# An antibody interface on ribosomal protein uL23

An isoleucine ends the chain of large ribosomal subunit protein uL23 from a Candidatus Aenigmatarchaeota archaeon, offering a binder both a branched hydrocarbon and polar backbone atoms. An antibody Fv was varied against the surrounding surface. All structures and binding outcomes here were predicted in silico, not measured.

Target sequence: MAEAVKREKSAAKKVTKAASDKKKSSLPPLTNPWTILQYPHLTEKSIGLVESKNTLVFVVDPRMNKKQVKWAVEHAFSVRVTNVNVLNDRKNRKRAFVTLAKENNALDIATRLGMI

Starting Fv: VH: EVQLQQSGPELVQPGASVKISCKTSGYTFSSYVMHWVKQSHGKSLEWIGGILPRYNKISYKQSFKDKATLTVDKSSSTAYMELNSLTSEDSAVYYCATRNFGYWGQGTLVTVSA VL: DILLTQSPAILSVSPGERVSFSCRASQSIFFFLHWFQQRINGSPRLLIEYVRVLASGIPSRFSGSGSGTDFTLTINSVESEDIADYYCQQRYEEPRTFGSGTKLEIK

The predicted pose of the binder on its target:
């Protein structure tokens, strides 16, 4: 009786894990960060965030979530991302505020990539 | 209105130095990289380097590292490029450009002749 | 250094025609490809940033497309004022590099 219940819970965990794995596999692949990142958002305010918050601002596909944006930036630029905040502007564009880890200097990256 | 006004043409002898100015107005000078670009007659554009005035952060194309010196005067919102040890290969039009290459100076012709 | 190869060197078209300029990068530069116009005796003028974003004041007849290594600038209906040299530029890495240019002539 107890062993049969334990096996049922184990099977349920496998099904849940398999469903979770299928959901993860639907994320954009490494070869497709460009369907997520559209272009840098370059204003006085967003340029200021490079210096003050180690943060890059991109216009991204409105359908994408924070995890997909994080994945795209990390893989496109070989950096580690610690935080992503998003907002939609009046023109129905999604802006992503992507904060880099300390080992990645956003100012150096922005300067190198011609974003400032 | 953003404006970049460069110093006038230079006719110089081989071995001399020249310092080109790029006076700016209409934007926050310290916040944007000032780029310098060379264009030899009938040829494409060649990036020399850039300087971010707020931090005096400078990068050069390697071939120009011993040829060009980039500086700024933040109080006058003016960028400078000094070219040393001039040869005929340095004869070109030199541009300053800023705001992500959105605004360009009018160019400065440097002619090196014997 | 990233080499940008533009082709053809010269385009000769009639007013009102659609024209396309090709730029090919020696390695992937993602979306860090930009286009410039330079009229005779003029300074370069930014047309397009990041493949497809029109710069301020640029007419809508200009458009850009491409990704990775292959990029195209298109003028939907060429006007006489479009007589110029056209350059692509990459900003993916330093040094910044420009293509060799394509000259647009109007018949």

Numbering is sequential along each chain. H: and L: mark the heavy and light chains, and unprefixed residues, such as the terminal I116, are the target's. Each mutant was compared with the parent sequence, the best design at that point, and replaced it only if predicted to bind better.

## The chain terminus and the W34 patch

The first mutant combined H:R54K, H:N100R, L:F31M and L:Y92F, and computed binding went up. H:R100 gave up a hydrogen bond to the I116 backbone but lay against L42, M115 and I116. H:K54 kept the E51 salt bridge, L:F92 shifted from L113 to W34, and L:M31 shed the old ring's packing. Broader coverage of the terminus may have outweighed the losses. All four substitutions were kept.

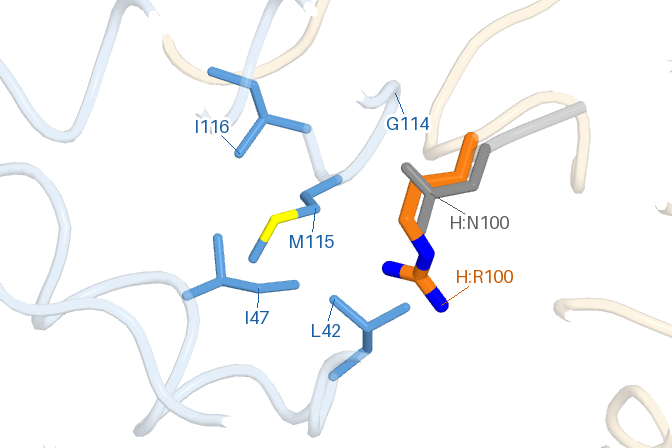
H:N100R beside L42, M115 and I116, with the old side chain gray, the new one orange and the target blue. These views use one predicted model apiece and draw its polar contacts as dashes; a bond that most other predictions lack is treated as absent in the text.

L:F30H with L:F92L was predicted to boost binding. Histidine preserved packing against W34 and added a hydrogen bond to it, plausibly a better match for the partly polar indole. L:L92 left W34, while L:M31 settled against it. Both substitutions entered the parent sequence.

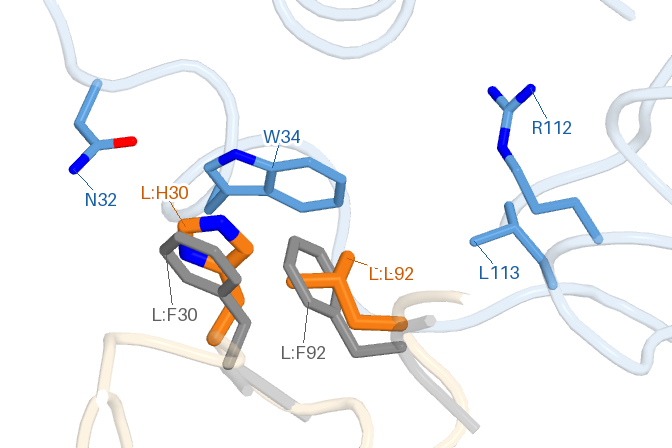
L:F30H and L:F92L with N32, W34, R112 and L113.

L:R91S with L:E94L left computed binding about level. Both original residues had only grazed the T111–G114 stretch, so there was probably little to lose. Neither substitution was retained.

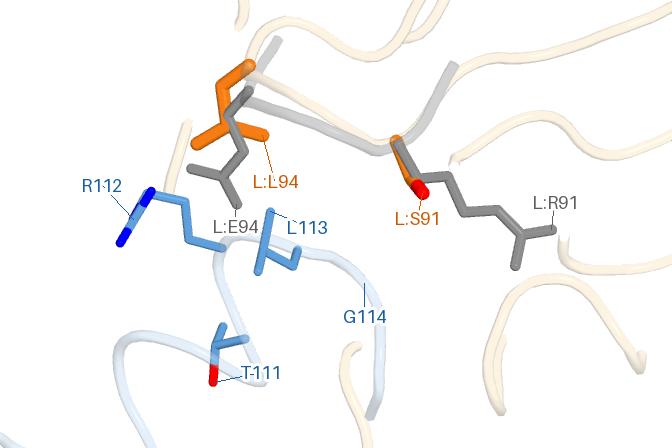
L:R91S and L:E94L beside T111 through G114.

## The acidic face at E44 and E51

The mutant carrying H:Y32S and L:F32V underperformed in silico. Serine lost the tyrosine's hydrogen bond to E44 and its contact with I47, while valine lost the ring's packing against W34 and L113. The smaller side chains apparently fell short of their partners.

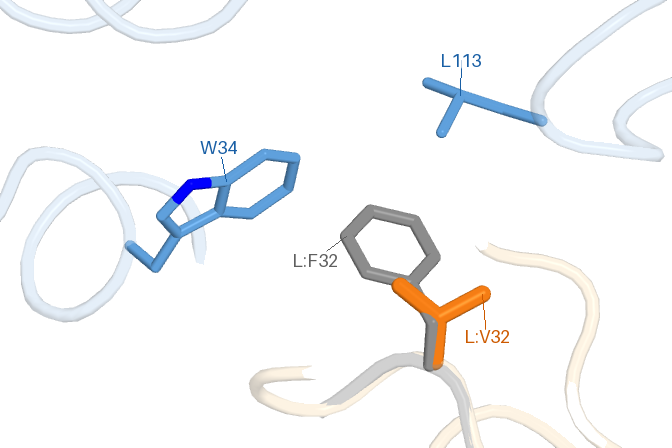
L:F32V with W34 and L113.

With H:S30T, H:S31K and L:V53L, computed binding rose. H:K31 formed a salt bridge with E44, where serine had merely brushed I116. That charge pair was the likeliest cause, since H:T30 made no lasting contact and L:L53 met Y39 as valine had. All three were carried forward.

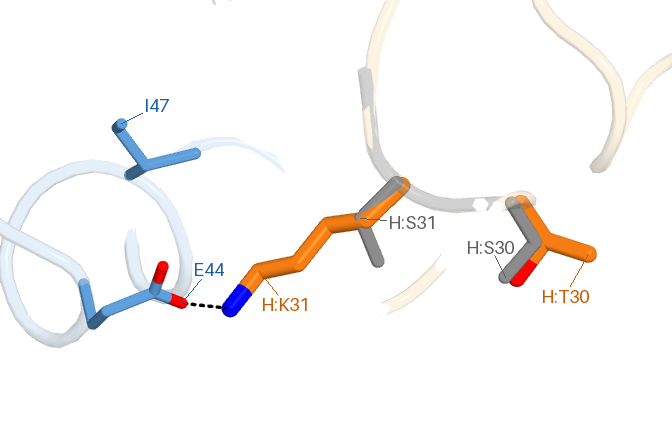
H:S31K and H:S30T with E44 and I47.

Together, H:L52P, H:K54R, L:L53M and L:R91G were predicted to diminish binding. Proline lost the leucine's contact with L107 and may have distorted its loop. H:R54 still paired with E51, L:M53 still rested on Y39, and L:G91 remained peripheral.

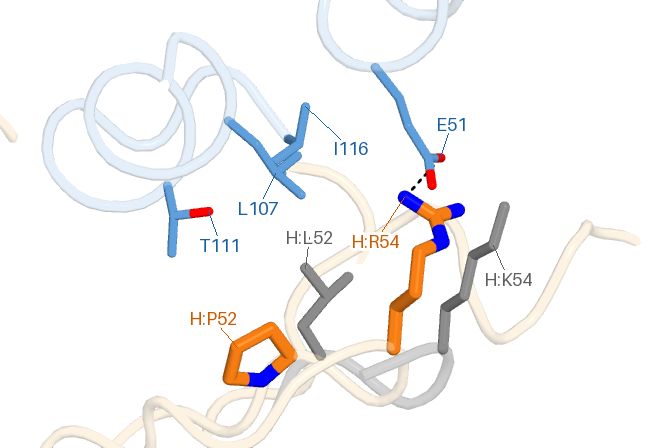
H:K54R and H:L52P with E51, L107, T111 and I116.

## The rim of the terminal segment

H:V33T with L:R91S made no appreciable difference in silico. Threonine replaced packing against I116 with a hydrogen bond to its backbone, while H:Y32 and H:R100 also stopped packing there. The polar gain perhaps offset the nonpolar loss, and the parent sequence stood.

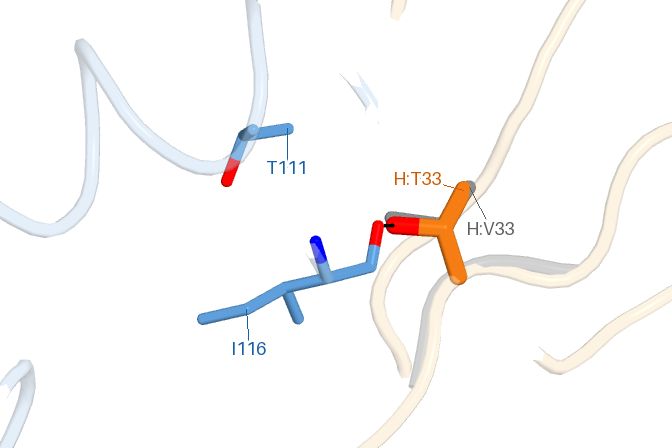
H:V33T with T111 and I116.

Combining H:V33T and L:R91S with L:L92F likewise left computed binding steady. The same exchange occurred at I116, and the phenylalanine reached W34 without evident benefit. This mutant was also set aside.

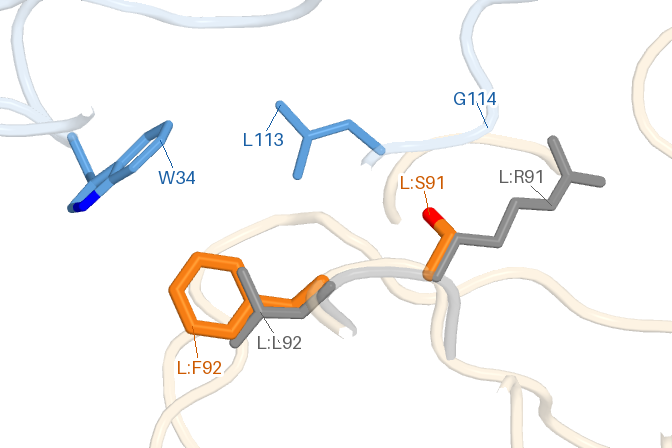
L:L92F and L:R91S with W34, L113 and G114.

## The loops spanning E44, I116 and W34

H:Y32F, L:F32E and L:R96G sent computed binding sharply down. Lacking a hydroxyl, H:F32 lost the E44 hydrogen bond. L:E32 put a charge where a ring had covered W34 and L113, and L:G96 lost the hydrogen bonds to the T111 and R112 backbone. Any of these could have contributed.

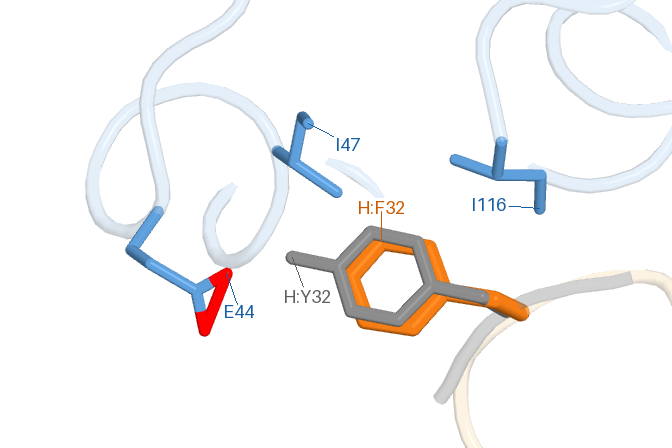
H:Y32F with E44, I47 and I116.

The reversions H:K31S, H:R100N and L:H30F underperformed by a wide margin in silico. They removed a salt bridge to E44, the packing across L42, M115 and I116, and the hydrogen bond to W34. Asparagine regained its bond to the I116 backbone, evidently without compensating.

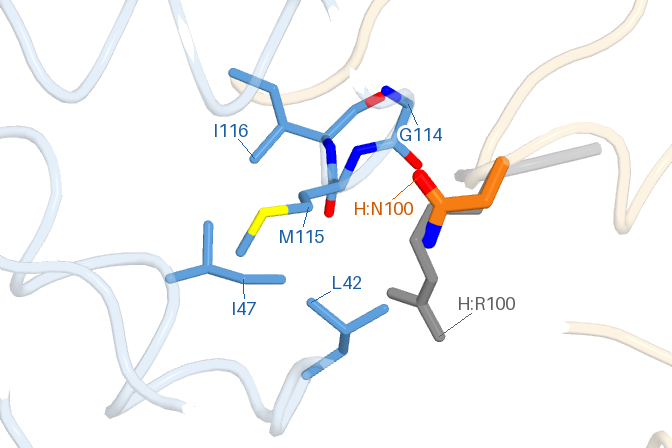
H:R100N with L42, M115 and I116.

H:V33Y, H:R100N, L:I29V and L:H30Y were predicted to diminish binding greatly. H:Y33 and H:N100 both hydrogen-bonded to the terminal backbone, but the arginine's L42 contact and the histidine's bond to W34 disappeared. H:R99 also lost its E44 salt bridge and H:L52 left L107, suggesting that the bulky H:Y33 might have displaced its neighbors.

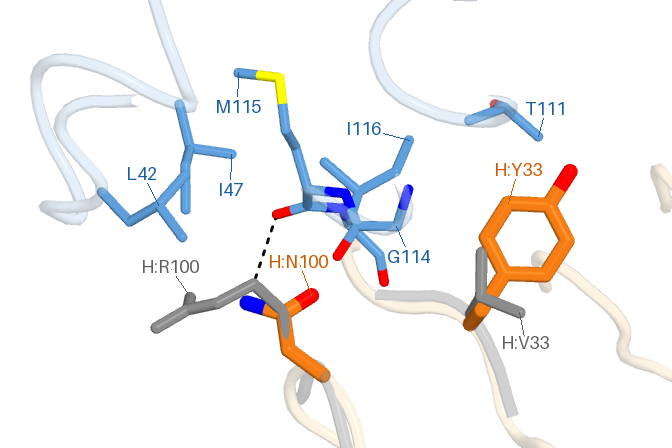
H:R100N and H:V33Y with L42, T111, M115 and I116.

For H:R99K with L:L92F, computed binding hardly moved, and neither was adopted. Lysine maintained the E44 salt bridge, so either cation seemed adequate. L:F92 again touched W34 to no clear effect, implying that the earlier gain from L:F30H and L:F92L owed more to the histidine.

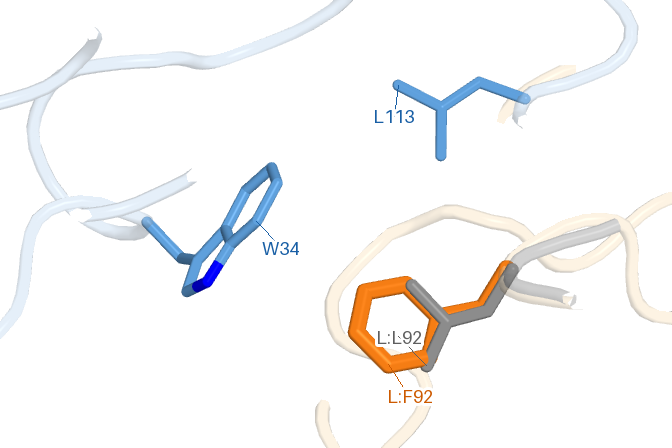
L:L92F with W34 and L113.

H:Y32D, H:R99K and L:R91W produced a steep fall in computed binding. Aspartate lost the hydrogen bond to E44 and probably repelled that carboxylate. H:K99 kept its salt bridge. L:W91 pressed against G114 while H:R100 slipped off I116, so crowding may also have mattered.

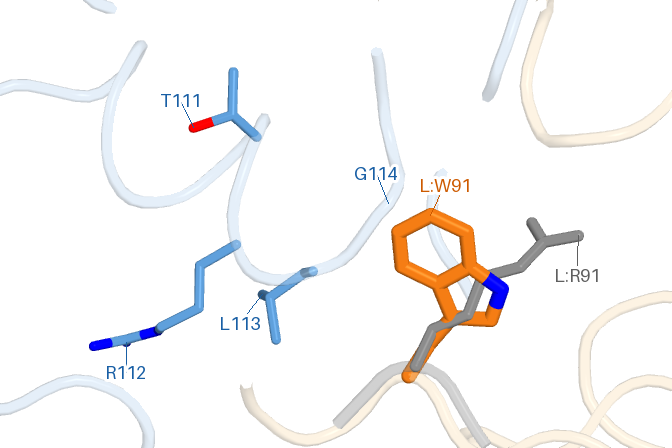
L:R91W beside T111 through G114.

The combination of H:Y32F, H:R100I and L:F32N underperformed the parent sequence in silico. Isoleucine covered the same residues as arginine, which pointed to causes elsewhere. H:F32 could not hydrogen-bond to E44, L:N32 lost steady contact with the target, and both the L:H30 hydrogen bond and the L:M31 packing at W34 vanished.

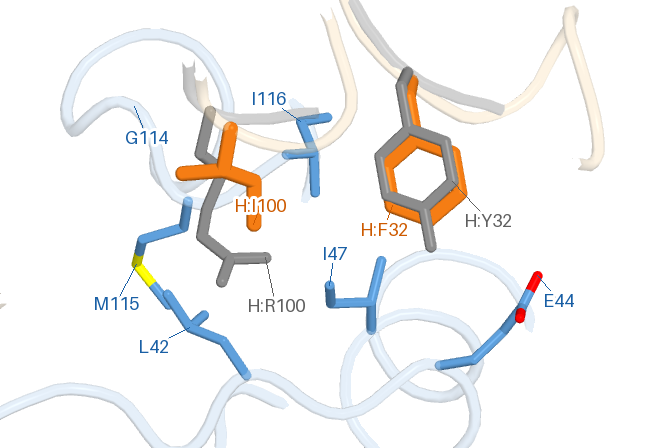
H:R100I and H:Y32F with L42, E44, I47, M115 and I116.

## The Y39 strand and its neighbors

H:Y32R, L:Y50S, L:L92M and L:R96L roughly matched the parent sequence in silico and were not kept. L:S50 gave up packing along Y39, P40 and L42, L:L96 lost the backbone hydrogen bonds, and L:M92 stayed marginal. A new salt bridge from H:R32 to E44 may have compensated, although the contacts did not fully explain such tolerance.

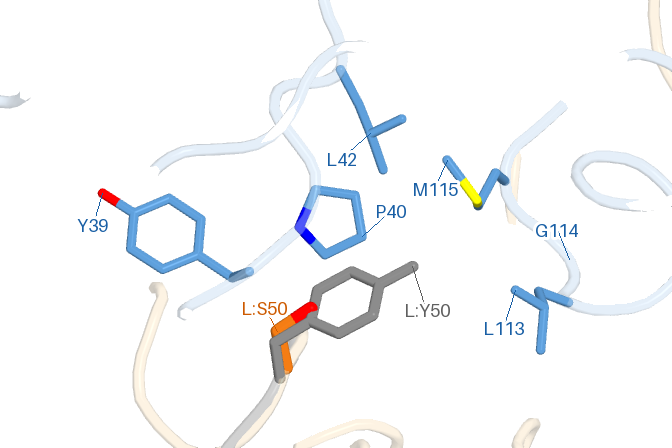
L:Y50S with Y39, P40 and L42.

## The assembled interface

The best design was the mutant that introduced H:S30T, H:S31K and L:V53L. It also carried H:R54K, H:N100R, L:F30H, L:F31M and L:Y92L relative to the starting Fv, which it far outperformed in silico.

Final Fv: VH: EVQLQQSGPELVQPGASVKISCKTSGYTFTKYVMHWVKQSHGKSLEWIGGILPKYNKISYKQSFKDKATLTVDKSSSTAYMELNSLTSEDSAVYYCATRRFGYWGQGTLVTVSA VL: DILLTQSPAILSVSPGERVSFSCRASQSIHMFLHWFQQRINGSPRLLIEYVRLLASGIPSRFSGSGSGTDFTLTINSVESEDIADYYCQQRLEEPRTFGSGTKLEIK

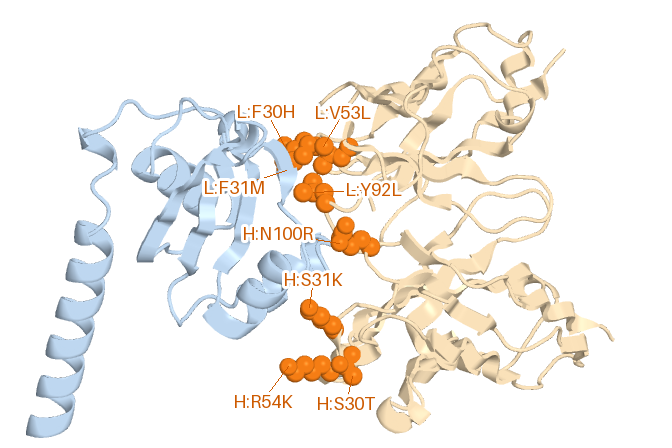
The final complex, with the target pale blue, the binder pale orange and the substituted side chains as orange spheres.

Because substitutions always came in groups, the preferences at single positions remain inferences. On the acidic surfaces, the predictions favored cations and hydrogen-bond donors: H:K31, H:Y32 and a basic H:99 around E44, H:K54 and H:Y55 at E51, and H:K57 at D108. They favored nonpolar contact from the long H:R100 side chain across L42, M115 and I116, and from H:L52 at L107. At W34, they preferred the hydrogen-bonding ring of L:H30 beside the aromatic L:F32, while L:92 tolerated several hydrophobic residues.

The predictions disfavored combinations that broke the polar link from H:32 to E44, placed a small or polar residue at L:32, put proline at H:52, or restored asparagine at H:100 while removing L:H30.